An aspartate sits in the loop just past an exposed β-strand of the dynein light chain from Brassica cretica, at one end of the site explored here by an 88-residue minibinder. Nothing was measured in a lab: all structures were computed, and each effect was judged from those predictions.

Target sequence: MNSTSLNDPHNNRQPRQLPPPPFQRELIIYRKNEVRNAQKKIADQNLKISVRVATEAAESAALDGKTFCIIQLDVGLDAAAVREAVSKVVEKKGMSIMMFSTDEIANKAVVCTGDQATRRH

Starting binder: MSELDEDLLGRMEVEIEIISGGKPTRYSPIIDENSKSAIDQLDKLFEKLMEQAPPENREIYRKMFKALKKILLKRFLGEDEEEEEEEE

Predicted complex (target, then binder):
Amino acid sequence: MNSTSLNDPHNNRQPRQLPPPPFQRELIIYRKNEVRNAQKKIADQNLKISVRVATEAAESAALDGKTFCIIQLDVGLDAAAVREAVSKVVEKKGMSIMMFSTDEIANKAVVCTGDQATRRH
Amino acid sequence: MSELDEDLLGRMEVEIEIISGGKPTRYSPIIDENSKSAIDQLDKLFEKLMEQAPPENREIYRKMFKALKKILLKRFLGEDEEEEEEEE
Repeated sequence: MNSTSLNDPHNNRQPRQLPPPPFQRELIIYRKNEVRNAQKKIADQNLKISVRVATEAAESAALDGKTFCIIQLDVGLDAAAVREAVSKVVEKKGMSIMMFSTDEIANKAVVCTGDQATRRH
Repeated sequence: MSELDEDLLGRMEVEIEIISGGKPTRYSPIIDENSKSAIDQLDKLFEKLMEQAPPENREIYRKMFKALKKILLKRFLGEDEEEEEEEE
């Protein structure tokens, strides 16, 4: 060591003890907020699409004299959108309805069915 | 091998909610690593719902669940029975 190898050879020093830099935390928070906002926009769109498709399908089924209808929605696993659509049709049309949406990649489905049996009269 | 092989063992998850009289009742998701077993669980839940349903609603529920089961079989397991058997 009396040689002049001036370097500390074991200065490999990336210990995890150091907290992340502040701008890294702020970037992570910013990305999470962007994701949350996008998810909310998608959920709002799913609600609108689900209600519109359901209402149109129920009106068509009622014109055909049907007392129930079954509708596939394309809103992934957004159960709230499916439930809202079922609720609106049952409320407005007095028709029994089943709606479902699938995610074939995840092999999952959400299903909501509604009727007026207890509503009434 | 016809209806199910180990190769058809995909995880299946089905969430079911029923709204009757404006009040939603959510049932626990049917989750199984075996899609055939998940469909059998769906059948059992459906039979339970039919026994609890008012008589005037049972025929409608039966039709809707039969159609749902048929659709889920096609979507998650494909239409292998119709395409493979050729219907001769």

That aspartate was the target's D115. In the starting model, the binder's first strand paired backbone to backbone with the target from N107 to D115, while its third helix lay across the target's F68, I70, M98 and F100. Each variant carried one or more swaps in the binder and was compared with the parent, the best design up to that point.

E15L lowered predicted affinity, and the starting design remained the parent. In the middle of the binder's first strand, E15 had made backbone hydrogen bonds to the target's A109 and V111 and rested against V110. The variant could not be placed reliably on the target. Leucine can form the same backbone bonds, so the contacts did not explain the loss.

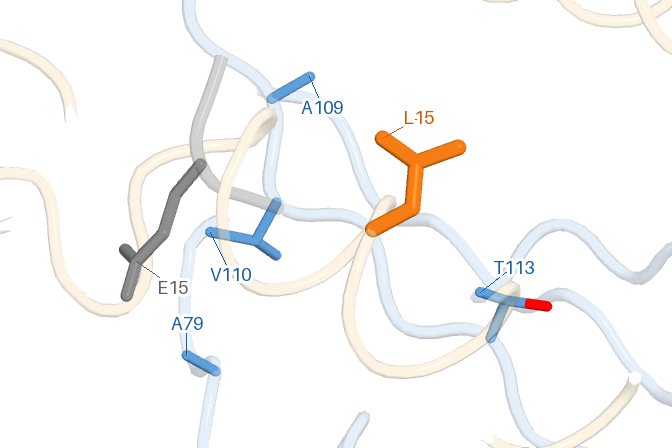
E15L laid onto the earlier design's pose near target A79, A109, V110 and T113, with the old side chain gray, the new one orange and target residues blue. Only one of the repeated predictions is pictured each time, with dashes for its possible hydrogen bonds; a bond that most other predictions lack is treated as absent in the text.

I19L/R75K was a far better predicted binder and became the parent. On the first strand, L19 still touched the target's R83, V86 and C112 and bonded to the T113 backbone, but lost the backbone bond to D115. On the third helix, K75 kept the salt bridge to target E104 and leaned on T102, giving up arginine's hydrogen bonds to Q72 and T102. The binder's N57 gained a hydrogen bond to D115. These shifts hardly accounted for so large a gain, and neither swap could be credited alone.

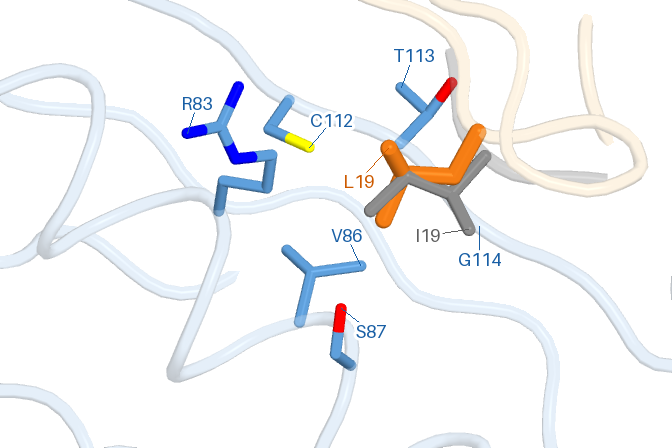
I19L beside target R83, V86, S87, C112, T113 and G114.

With L19E/I60R/L68W, predicted binding was far weaker, and no dependable complex emerged. In the parent, L19 had lain against the target's R83, V86 and C112, I60 against F68, and L68 among M98, F100 and V111. Putting charges on largely greasy contacts, or a bulky indole into a leucine's space, could each have done the damage.

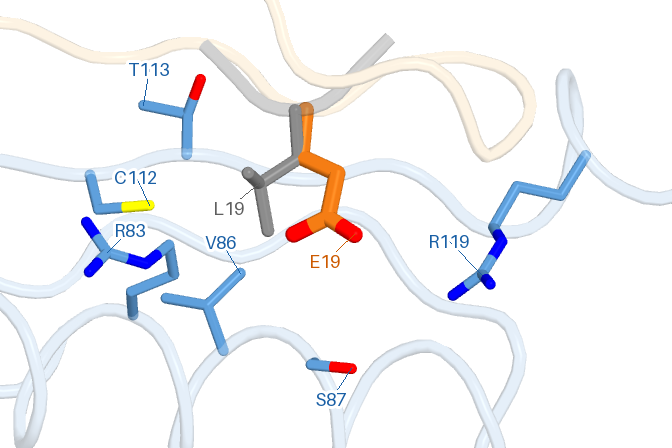
L19E with target R83, V86, S87, C112, T113 and R119.

E15P ranked far lower than the parent. Position 15 kept its backbone bond to the target's V111 but lost the one to A109. Proline has no amide hydrogen to donate and fits poorly within a β-strand, so it probably disturbed the pairing, although this could not explain the earlier leucine result.

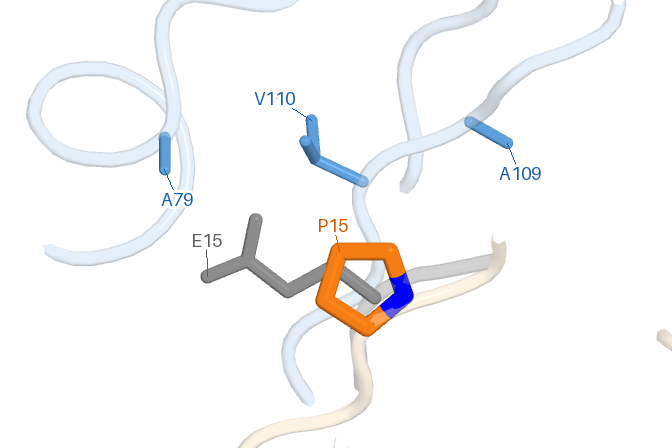
E15P next to target A79, A109 and V110.

Predicted affinity was higher for I18L/L19I/P24R, which took over as parent, keeping K75. L18 settled against the target's T113, which isoleucine had only grazed. The restored I19 touched S87 and C112 and recovered the backbone bond to D115. On the second strand, where proline had made no lasting contact, R24 hydrogen-bonded to target S87 despite the nearby positive charge of R83. The binder's Y61 also gained contact with T113 and a bond to the D115 backbone. A snugger fit at this end of the strand was a plausible cause, though no single swap was isolated.

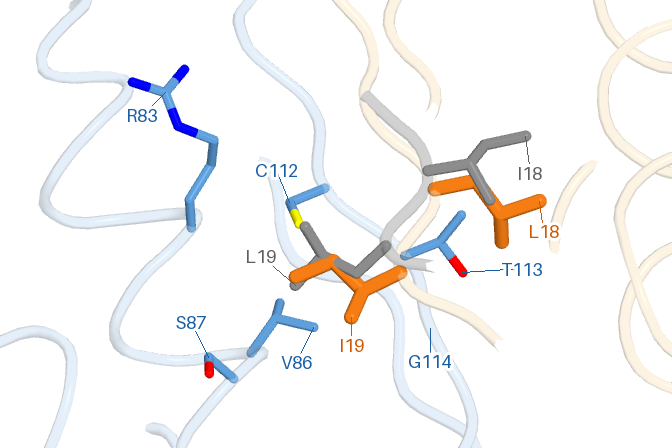
L19I and I18L near target R83, V86, S87, C112, T113 and G114.

Y61Q/F76Y was a poorer predicted binder. Both swaps lay in the third helix. Q61 hydrogen-bonded to the target's T113 and D115, but no longer covered G114 and D115 as the tyrosine ring had. F76 had nestled among target T102, E104, N107, K108 and A109, whereas Y76 touched only N107, and the binder's R11 lost its bond to that residue. Reduced aromatic packing at either position may have been responsible.

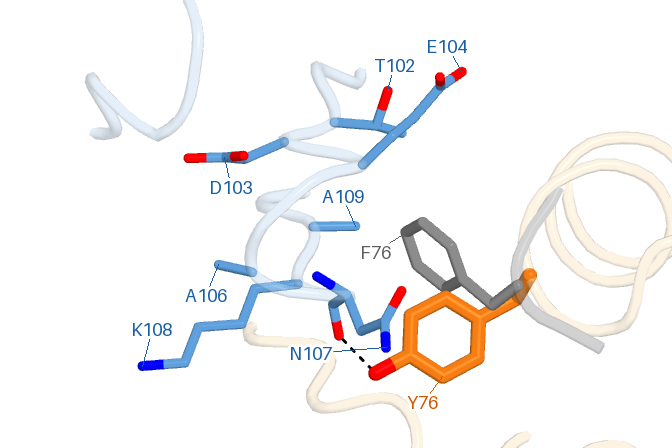
F76Y with target T102, D103, E104, A106, N107, K108 and A109.

L9P/S20T/R26E weakened predicted binding. Position 9 stayed clear of the target, T20 retained serine's hydrogen bond to target D115, and E26 removed a positive charge near R83 without forming a salt bridge. The binder's Y61 lost its bond to the D115 backbone. The swapped residues' contacts offered little explanation, though a proline in the first helix might have strained the binder's own fold.

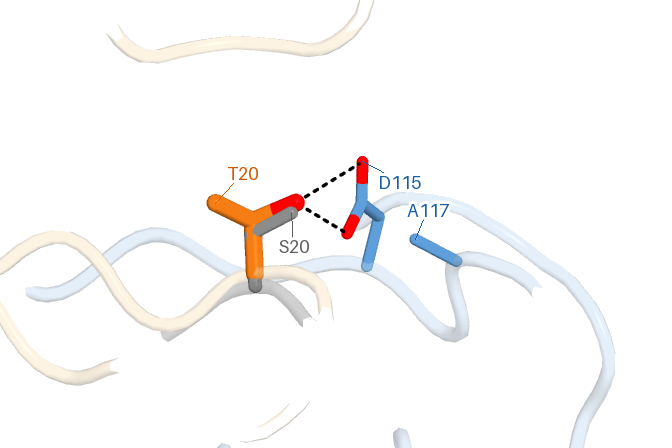
S20T beside target D115 and A117.

I16A/R26I ranked lower. On the paired strand, I16 had pressed against the target's V111, which the small alanine scarcely reached, and Y61 again lost its bond to the D115 backbone. I26 made no lasting target contact. Lost hydrophobic packing at position 16 was a reasonable suspect, and for a second time, removing R26 from the vicinity of target R83 had not been enough to help.

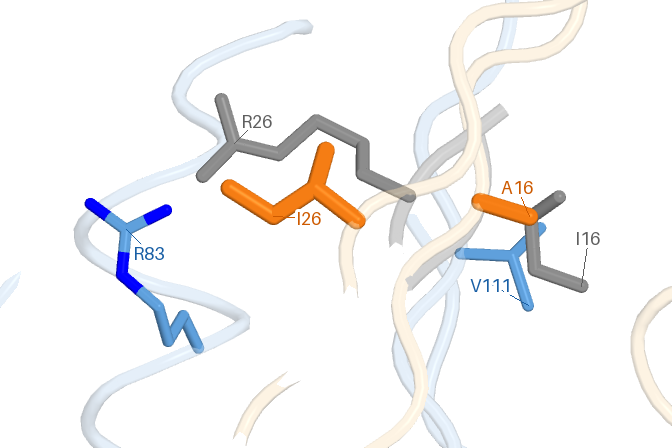
I16A and R26I with target R83 and V111.

For I19V/R24N, predicted affinity was lower. V19 preserved the backbone bonds to the target's T113 and D115 but, being a carbon shorter, no longer reached S87 or C112. N24 lost arginine's hydrogen bond to S87 and only brushed R83. The binder's I16 and Y61 also slipped off V111 and T113, respectively. Shortening these side chains appeared to loosen the fit, with their separate shares unknown.

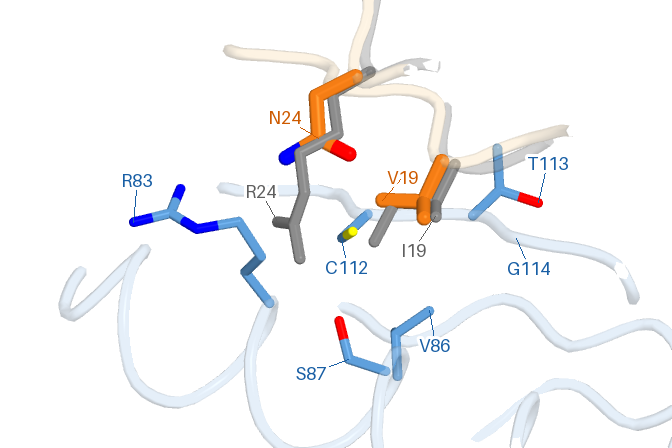
I19V and R24N near target R83, V86, S87, C112, T113 and G114.

I16F left predicted binding about the same, and the parent was retained. The phenyl ring lay against the target's V111 much as isoleucine had. Small gains, such as binder E15 meeting V110, came with losses between binder Y61 and target T113 and D115. Position 16 seemed to have room for a larger hydrophobic group without profiting from it.

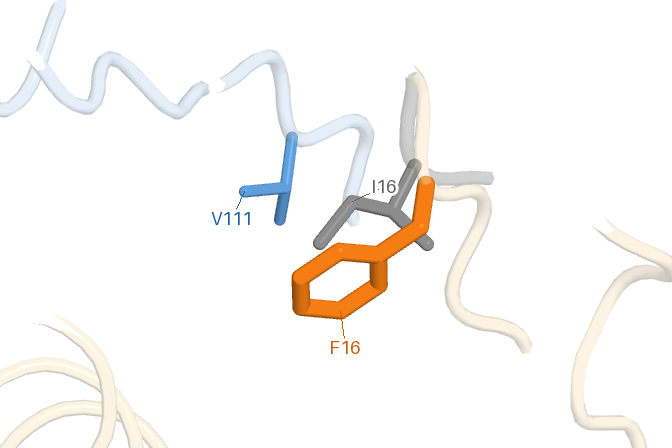
I16F alongside target V111.

N57F strengthened predicted binding and was carried forward in the new parent. Near the start of the third helix, N57 had by then been making only marginal contact with the target's D115. F57 spread across D115, Q116 and A117. As the only swap, it could take the credit, probably because a broad ring covered loop surface that asparagine had left open. Even polar residues offer backbone and side-chain carbons for a ring to rest on.

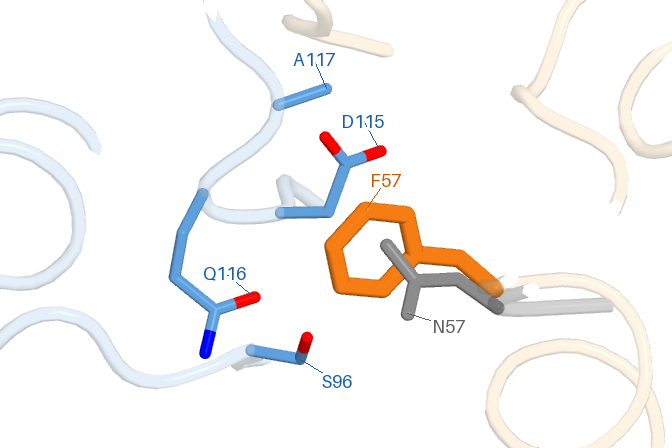
N57F with target S96, D115, Q116 and A117.

S20L/F57L/F76N ranked far lower than this parent. L20 touched the target's D115 and A117 but could not make serine's hydrogen bond. L57 reached only D115, and N76 left the patch from T102 to A109 that phenylalanine had occupied. The binder's Y61 and F65 also came away from T113. Both ends of the interface lost contacts together, which may explain the size of the drop.

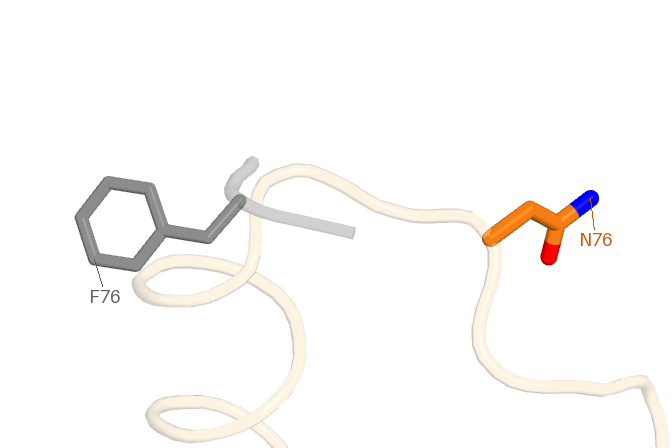
F76N, with the old binder laid onto the new pose and no target residue close enough to be drawn.

E15P, now made in the parent carrying F57, again gave lower predicted affinity, though by less than before. P15 still touched the target's V110 and bonded to the V111 backbone, but the bond to A109 was missing once more. The improved contacts elsewhere may have cushioned the break in strand pairing.

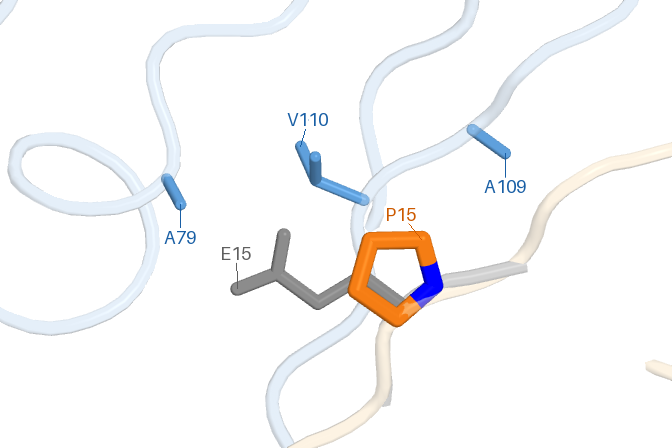
E15P near target A79, A109 and V110.

E15P/I16F was a far poorer predicted binder. P15 lost both the backbone bond to the target's A109 and the contact with V110. F16 touched V111 and extended to T113, while the binder's F65 lost its contact there. The drop exceeded that of E15P alone on the same parent, suggesting that a ring tolerated on an intact strand became costly beside a proline.

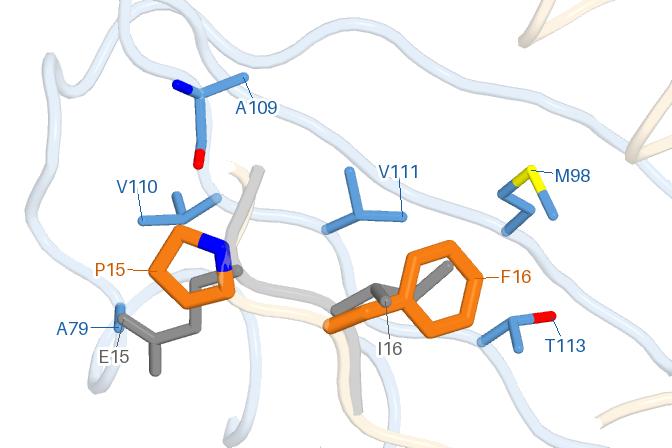
E15P and I16F among target A79, M98, A109, V110, V111 and T113.

Predicted binding was far weaker with I19L/F76I/E86D. L19 kept its backbone bonds and added the target's V86 to its contact with C112, and position 86 in the binder's tail remained away from the target. I76, however, held none of phenylalanine's contacts, and the binder's R11 lost its bond to N107. Since leucine at 19 had been part of an earlier gain, the missing ring was the likelier cause.

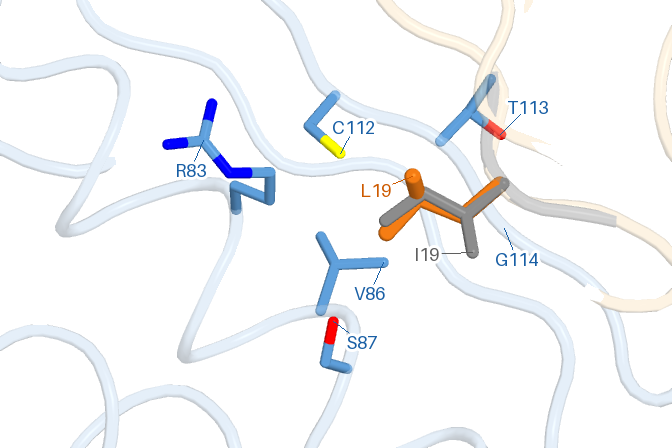
I19L close to target R83, V86, S87, C112, T113 and G114.

S20T/F76I ranked lower as well. T20 maintained the hydrogen bond to the target's D115, but I76 again failed to engage the T102 to A109 patch, and the binder's Y61 and F65 lost touch with T113. A new hydrogen bond from binder E33 to N107 evidently did not compensate. This was consistent with a need for phenylalanine's shape at 76, although S20T had also appeared in another lower-ranking variant.

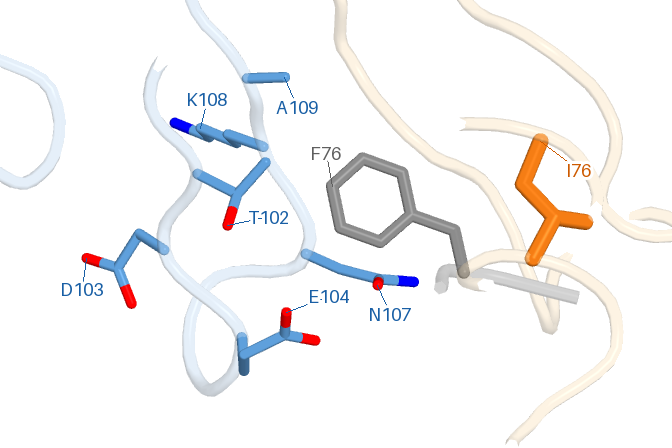
F76I with target T102, D103, E104, N107, K108 and A109.

The best design overall was the parent established by N57F. It differed from the start by I18L/P24R/N57F/R75K, ranked far higher, and had a confidently predicted interface.

Final binder: MSELDEDLLGRMEVEIELISGGKRTRYSPIIDENSKSAIDQLDKLFEKLMEQAPPEFREIYRKMFKALKKILLKKFLGEDEEEEEEEE

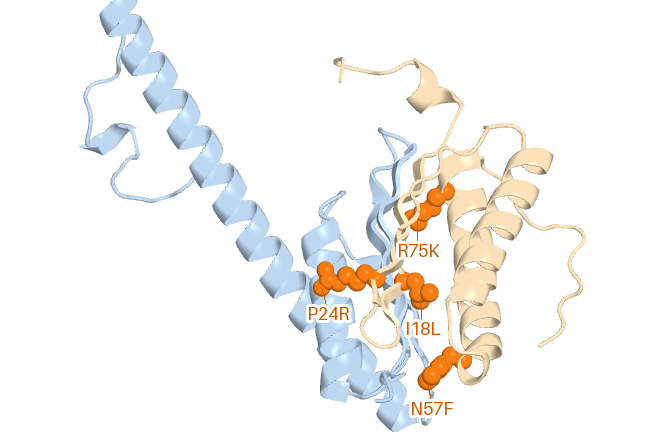
The whole final complex, with the target pale blue, the binder pale orange and side chains that differ from the start as orange spheres.

On this target, the predictions favored an unbroken binder strand pairing with N107 through D115. Along it, they favored glutamate at 15, a sizeable hydrophobic residue at 16 against V111, and leucine or isoleucine at 18 and 19 against T113 and C112. E13 and E17 formed salt bridges with the target's K108 and R83, and S20 hydrogen-bonded to D115. On the third helix, I60, M64, F65, L68 and I71 covered the target's hydrophobic face, and K75 paired with E104. The favored designs had rings at both ends of that helix: F57 and Y61 at the D115 loop, and F76 at the T102 to A109 patch.

The predictions argued most directly for phenylalanine at 57 and against proline or leucine at 15. More tentatively, because those swaps came in groups, they disfavored replacing F76 or Y61, shrinking positions 16 or 19, adding charge or bulk at the hydrophobic contacts, and removing the binder's arginines merely because they lay near the target's R83.